Recognition of a Streptomyces DsbA family protein by a minibinder

An aspartate interrupts a run of largely hydrophobic residues along one β-strand of the target, a DsbA family protein from Streptomyces. An 82-residue minibinder was varied against this site, each mutant being compared with the best design so far, called the parent. All structures and outcomes here were predicted, and none was measured.

Target sequence: MSDSTPAAPVVLDIWCDLECPDCHQALSDVRAVRARYGDRVEIRLRHFPLEKHKHAYAAAQAAEEATAQGQDWPYIEALLARTADLGRTGEPVLLDVARELDLDAEEFDTALIDGRHLLIVDADQAEGKAIGVTAT

Starting binder: DSSAFIRIYPAGVVDPSNSLTFPFDGDDDDDDTLDAIMDAFDAFLDTFEEDPEDEDEEDLLEVLKEILEDIKEILRRRRRRQ

Predicted starting complex, target first:
Amino acid sequence: MSDSTPAAPVVLDIWCDLECPDCHQALSDVRAVRARYGDRVEIRLRHFPLEKHKHAYAAAQAAEEATAQGQDWPYIEALLARTADLGRTGEPVLLDVARELDLDAEEFDTALIDGRHLLIVDADQAEGKAIGVTAT
Amino acid sequence: DSSAFIRIYPAGVVDPSNSLTFPFDGDDDDDDTLDAIMDAFDAFLDTFEEDPEDEDEEDLLEVLKEILEDIKEILRRRRRRQ
Repeated sequence: MSDSTPAAPVVLDIWCDLECPDCHQALSDVRAVRARYGDRVEIRLRHFPLEKHKHAYAAAQAAEEATAQGQDWPYIEALLARTADLGRTGEPVLLDVARELDLDAEEFDTALIDGRHLLIVDADQAEGKAIGVTAT
Repeated sequence: DSSAFIRIYPAGVVDPSNSLTFPFDGDDDDDDTLDAIMDAFDAFLDTFEEDPEDEDEEDLLEVLKEILEDIKEILRRRRRRQ
């Protein structure tokens, strides 16, 4: 324990669709809670892409690629500030945000094409449905 | 109805008996929804026994209570703005 970061005693999962503007506010509120409690709470984004949102699956995969590159929350916050652009433009916004954060945009494009994160996204969605997550 | 949904639980094995799940819309919760969420928070905290088994469980419960009170305050602030 003294030579490693202790695991947070409390976990908070939040299921969100990253193309949904309401999730921006919800995630902002939950992140403010984390700022107060520091390493006493771990916040985990769980994906719940809605069928009606054309780019939600790609956005979820992009968030997982940002996680793999060590910049999950900066990417998610930047993307949520651009939900209107995501809805209109789609995947180019995902790469633009990666470039703005100086992430490896070529690896982002590859990850979206080969679908390496889809199993995680599908598992999150299935678990959300099992616990009663619904959306309009 | 909700675009966001929270599950909160002690770190470790996820168990339905030690986790609390509730909708967390970013906006526009009504009084009945808020009351139901508040009641669920109280019922969840009651499941940890009134006499914690040890100091680690007591510390965990305090952290849970503090976080849930902050979430309650966020929800109340949305209510007052309406």

The binder's first strand paired with the target strand around that aspartate, Asp13. Its second helix lay against the target helix bearing Asp29, Val33 and Tyr37. All changes were in the binder.

1. S3E/F24N/E66Q/I74L was predicted to bind far more loosely than the parent. Loop residue Phe24 had rested on target Ala26, Asp29 and Val30, where the small, polar Asn found no lasting contact. The helix changes loosened contact with target Tyr37 and Asp29, while position 3 remained peripheral. Lost nonpolar packing was a plausible cause.

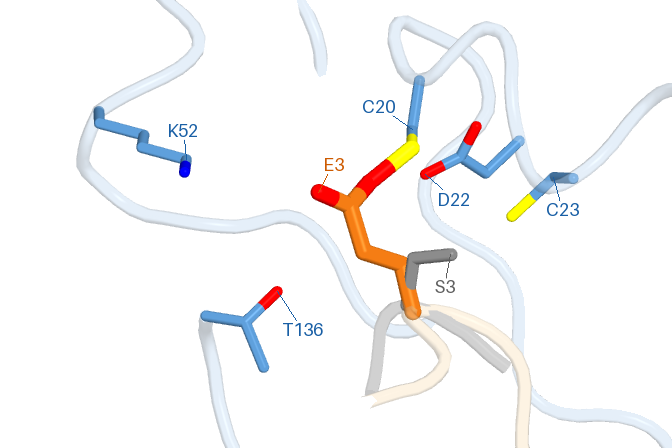
S3E near target Cys20, Asp22 and Cys23, with the old side chain gray, the new one orange and target residues blue. Dashes in these pictures mark polar contacts in a single prediction; a bond that most other predictions lack is treated as absent in the text.

2. I8Q/Y9I/L60R/L64N appeared, in the model, to leave affinity much lower. No reliable complex emerged. Ile8 and Leu64 had covered target Val10, Tyr9 had lain on target Val11, and Leu60 on target Pro9. Three polar replacements probably suited this nonpolar patch poorly.

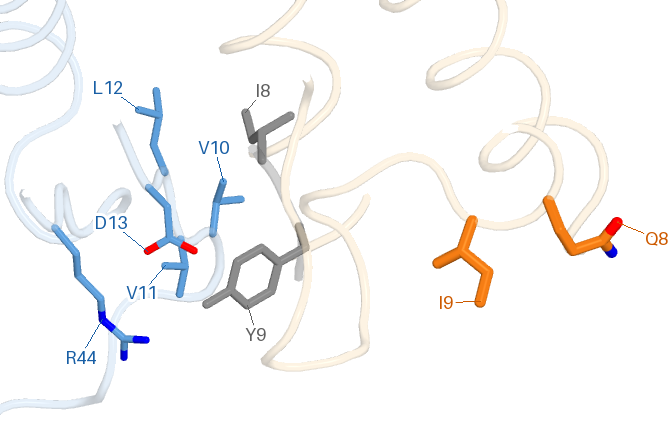
Y9I and I8Q, laid onto the parent's pose, with target Val10, Val11, Leu12 and Asp13.

3. A4V/T21V/D56R/L60H was computed to be probably tighter and became the parent. Ala4, just before the first strand, had touched target Ile14; the larger Val also reached Cys16, Asp22 and Ala26. Val21 and His60 retained contact with target Ile131 and Pro9, respectively, and Arg56 had no steady partner. Fuller packing may have helped, but no change was isolated.

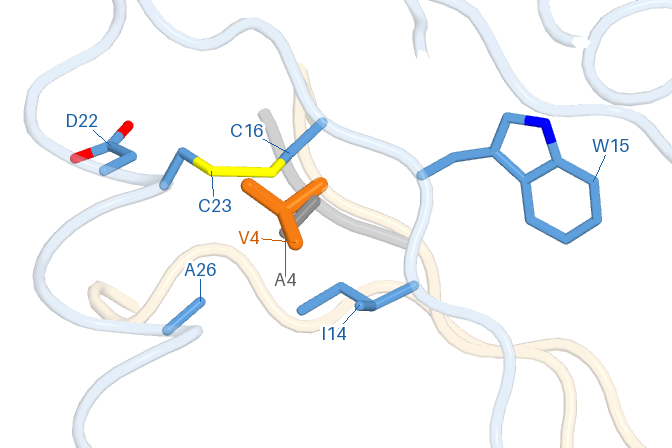
A4V among target Ile14, Cys16, Asp22 and Ala26.

4. With I6V/Y9F, predicted binding held, and the parent was kept. Val6 still packed against target Leu12 and Ile14. Phe9 preserved the backbone pairing and packing with target Val11 but gave up a hydrogen bond to target Arg44, suggesting that the tyrosine hydroxyl was dispensable.

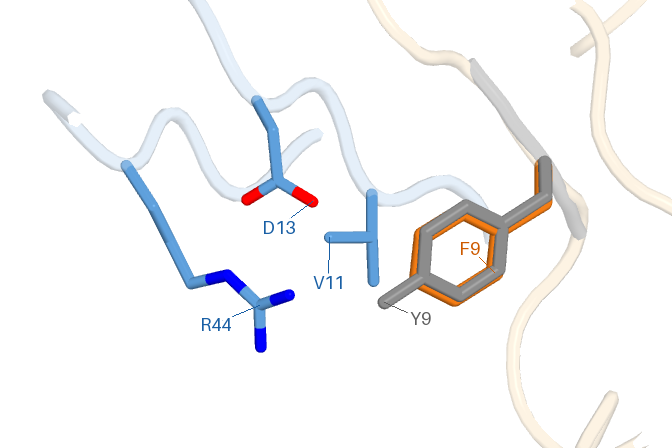
Y9F beside target Val11, Asp13 and Arg44.

5. I67K/I74N seemed to hurt modelled binding severely. Ile67, in the second helix, had nestled among target Val10, Val33, Tyr37 and Val41, and Ile74 had touched target Asp29. Neither replacement kept a steady contact, and the binder shifted. The cost of burying a lysine charge in that hydrophobic pocket was a likely reason.

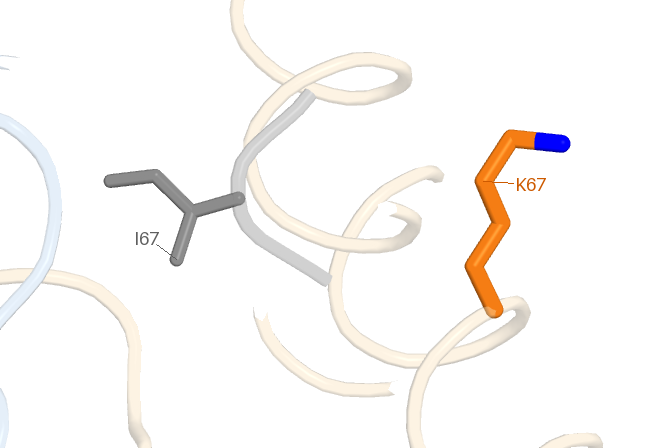
I67K, with the parent laid onto the new pose and no target residue near enough to draw.

6. Upon V21A/F24M, the complex was predicted to form less readily. Ala21, in the second strand, no longer reached target Ile131, and Met24 only grazed target Ala26 and Asp29. A flexible chain apparently covered this helix face less well than a ring, though the shortening at position 21 may also have counted.

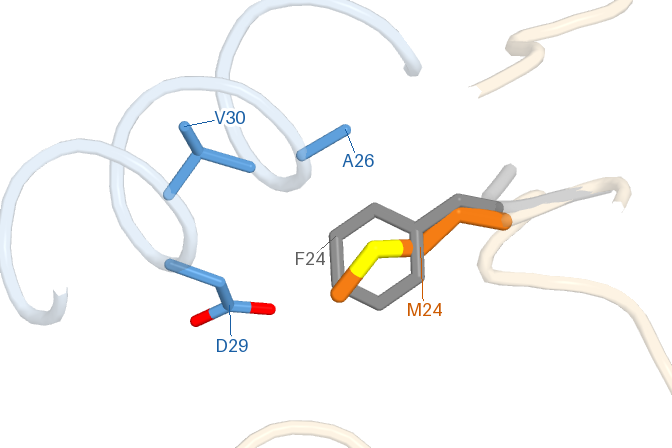
F24M against target Ala26, Asp29 and Val30.

7. The mutant S2H/F5W was likely tighter by prediction and became the parent. Trp5, like Phe, paired through its backbone with target Trp15 and packed on target Val133, while His2 only brushed target Thr134. The larger ring may have buried more surface, but the contacts offered no clear explanation.

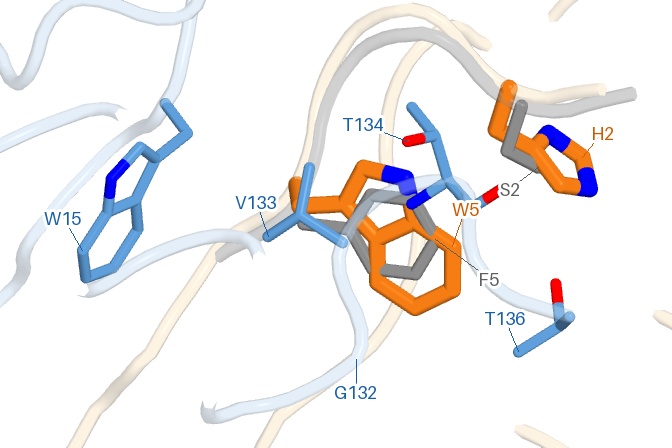
F5W and S2H near target Trp15, Val133 and Thr134.

8. D59R/I71L seemed to leave predicted affinity where it was, so the parent stayed. Asp59 had skimmed target Pro9 and Arg40, whereas Arg59 had no steady contact. Leu71 newly grazed target Val33. Both helix positions appeared too marginal for these changes to matter.

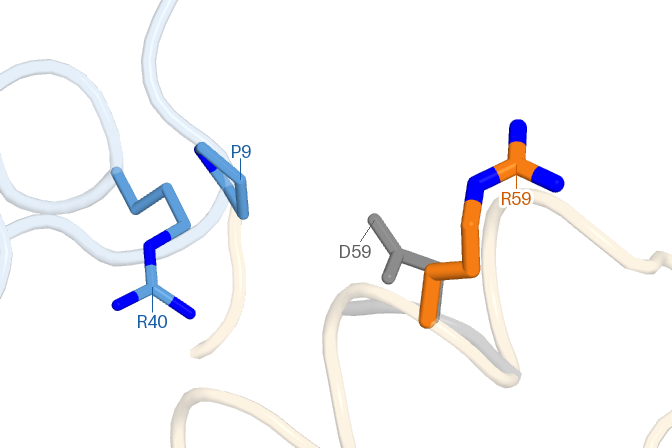
D59R near target Pro9 and Arg40.

9. G12E/D15G was probably indistinguishable from the parent in computed binding and was not adopted. Neither loop position engaged the target steadily before or after, which presumably explained the tolerance.

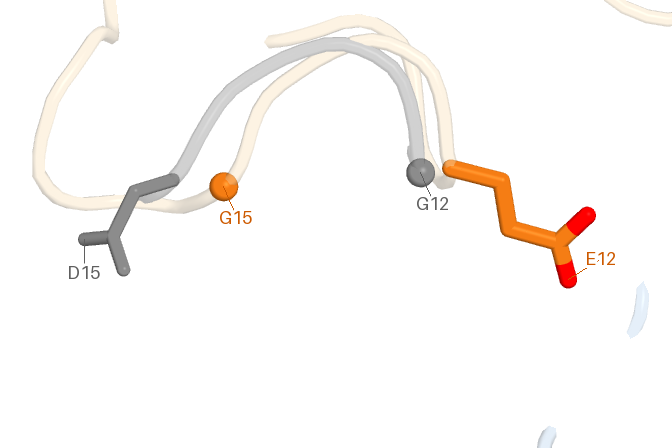
G12E and D15G, with no target residue near enough to draw.

10. With V4A/E66K, expected binding was unchanged, and the parent remained. Ala4 gave up Val's packing around target Ile14, Cys16 and Ala26 for glancing contacts, which cast doubt on Val4 as the source of the gain in mutant 3. Lys66 kept both the packing and the backbone hydrogen bond with target Tyr37, so its charge seemed unimportant.

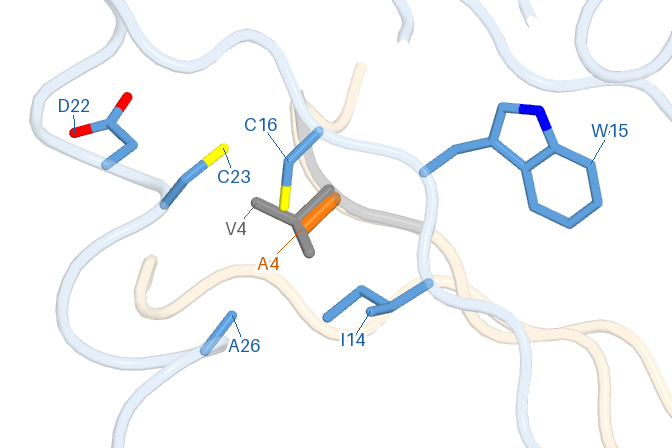
V4A among target Ile14, Cys16, Cys23 and Ala26.

11. H2V/I8V seemed to weaken predicted binding. Val2 found target Leu50, but the shorter Val8 touched target Leu12 instead of Val10, and binder Ile6 lost its contact with Leu12. Disturbed strand packing or the loss of His2 could have been responsible.

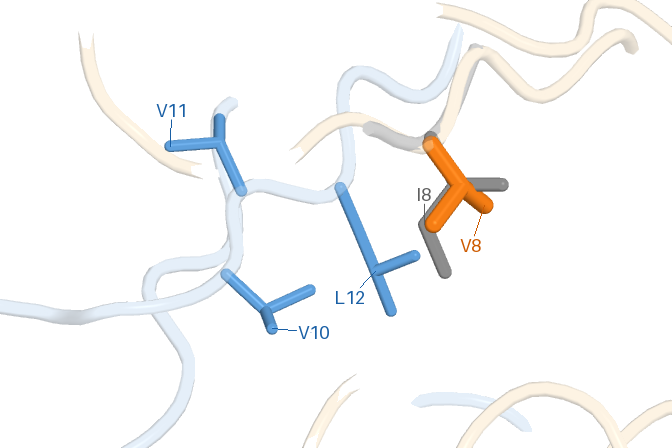
I8V beside target Val10, Val11 and Leu12.

12. Upon R7Y/Y9L/D27E/D59K, the modelled complex formed far less readily. Arg7 had made salt bridges to target Asp13 and Glu127, which neutral Tyr could not supply. Leu9 kept its backbone pairing but lost the packing on target Val11. Glu27 remained near a like charge, target Asp22, and Lys59 approached another, target Arg40. Both charge and packing probably suffered.

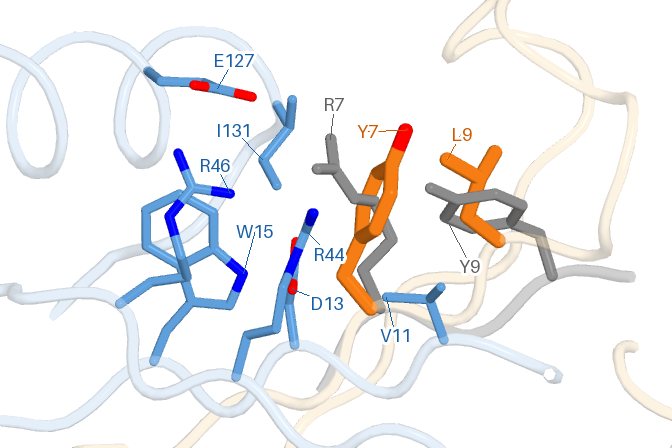
R7Y and Y9L with target Val11, Asp13 and Glu127.

13. P10R/H60L was predicted to be looser than the parent. Arg10, at the end of the first strand, only skimmed target Pro9 and Val10, and Leu60 packed on Pro9 as His had. Elsewhere, binder Ile6, Val63 and Asp70 lost packing contacts. Proline may have braced the strand's end, but the local contacts explained little.

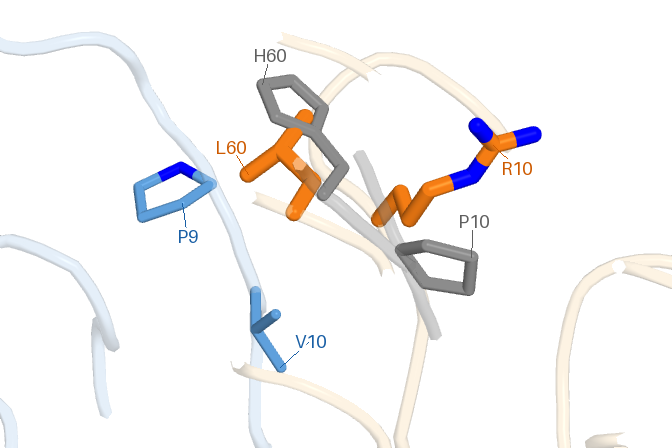
H60L and P10R near target Pro9 and Val10.

14. Y9A/A11L/D59M/I74L appeared to lower computed affinity. Ala9 retained its backbone hydrogen bonding but no longer covered target Val11. Leu11 extended to target Ala7 and Ala8, Met59 settled on target Pro9, and Leu74 still touched target Asp29. The added peripheral packing apparently did not make up for the missing ring.

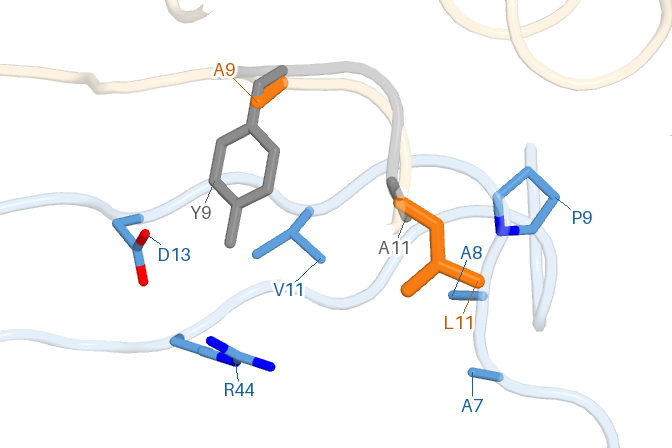
A11L and Y9A along target Ala7, Ala8, Pro9 and Val11.

15. D1N/R7K/I8V/F24M was computed to be probably looser than the parent. Lys7 kept the positive charge but neither salt bridge to target Asp13 and Glu127, perhaps for want of arginine's reach and broad guanidinium group. Val8 again left target Val10, Met24 packed only on target Ala26, and Asn1 stayed peripheral. Any of these losses could have contributed.

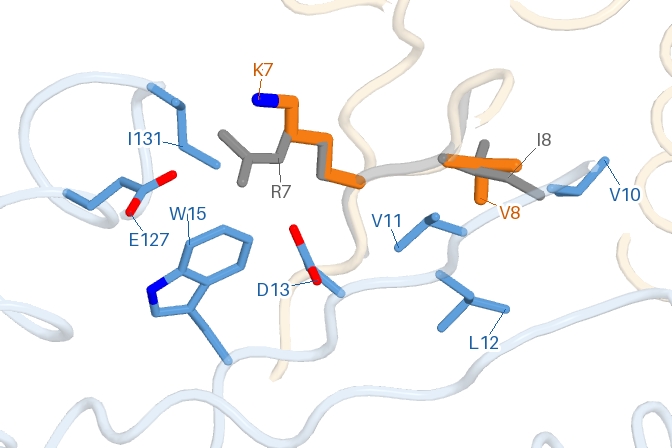
R7K and I8V with target Val10, Leu12, Asp13 and Glu127.

16. With H2N/V4W/R7Y/Y9I, predicted binding worsened sharply. The model could not place the binder reliably, so the new contacts were unknown. The changes removed Arg7's salt bridges and Tyr9's ring together, and bulky Trp may have crowded the space Val4 had occupied by target Ile14 and Cys16.

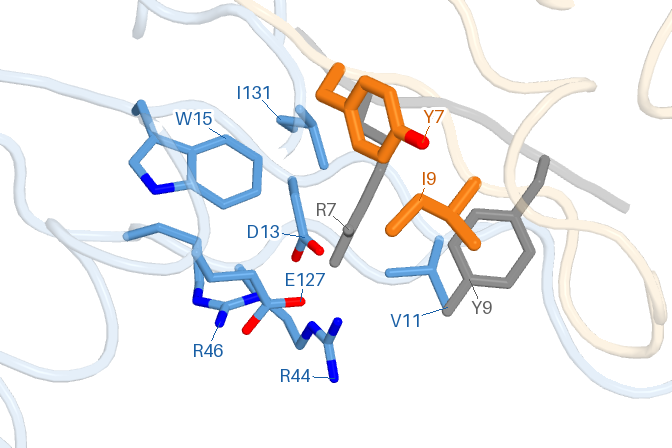
R7Y and Y9I with target Val11, Asp13 and Glu127.

17. D1V/V4I/D27A/R78F seemed to hurt modelled binding. Ile4 kept all of Val's partners, Val1 gained packing on target Ala135 and Thr136, and Ala27 removed a charge near target Asp22. Phe78, however, forfeited the helix's salt bridge to target Asp29, the most evident candidate for the decline.

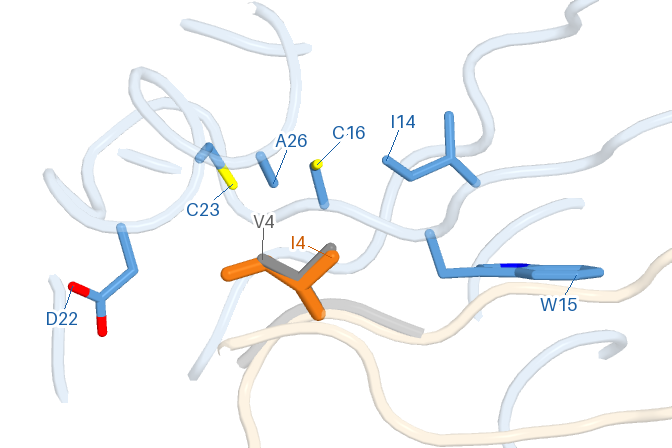
V4I among target Ile14, Cys16, Asp22 and Ala26.

18. Upon I6Y/Y9D, the complex was predicted to form far less readily. Tyr6 still touched target Leu12 and Ile14, but binder Val4 and Ile8 lost packing, as though the ring had crowded the strand. Asp9 ceased to cover target Val11 and probably placed a negative charge unfavorably near target Asp13.

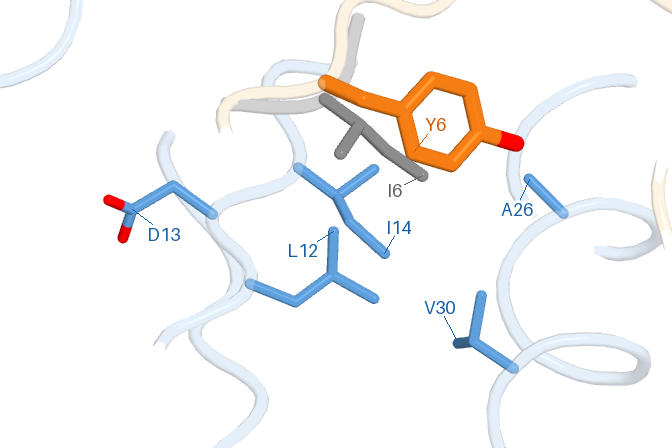
I6Y beside target Leu12, Ile14, Ala26 and Val30.

The best design overall was mutant 7, which carried S2H/A4V/F5W/T21V/D56R/L60H and was predicted to bind better than the starting binder.

Final binder: DHSVWIRIYPAGVVDPSNSLVFPFDGDDDDDDTLDAIMDAFDAFLDTFEEDPEDEREEDHLEVLKEILEDIKEILRRRRRRQ

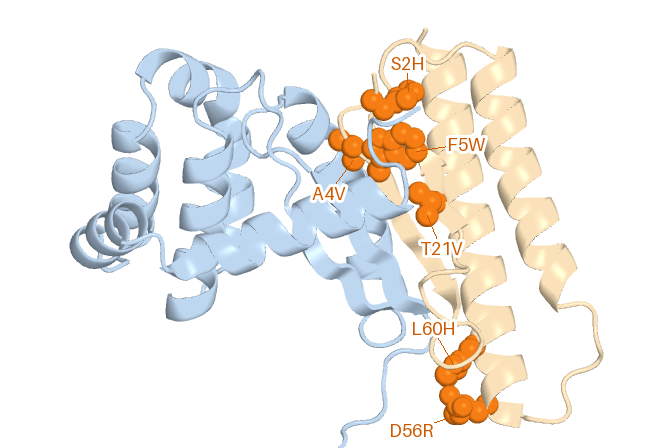
The final complex, with the target pale blue, the binder pale orange and side chains that differ from the start as orange spheres.

Because changes always came in groups, the preferences of single positions remained inferences. The predictions favored a binder strand paired with target Val11, Asp13 and Trp15. On one face it carried Trp5 against target Val133, Arg7 bridging target Asp13 and Glu127, and Tyr or Phe at position 9 over target Val11. On the other, Ile or Val at position 6 met target Leu12 and Ile14, and Ile8 met target Val10.

Around the strand, the models favored Phe24 on target Ala26 and Val30, Val21 on target Ile131, and hydrophobic Leu64 and Ile67 around target Val10, with Arg78 pairing with target Asp29. Binder positions 12, 15, 66 and 71 tolerated the replacements tried in otherwise neutral mutants. The predictions argued against polar side chains at the nonpolar anchors, a bulky ring at position 6, a nonaromatic residue at position 9, and giving up the salt bridges of Arg7 or Arg78.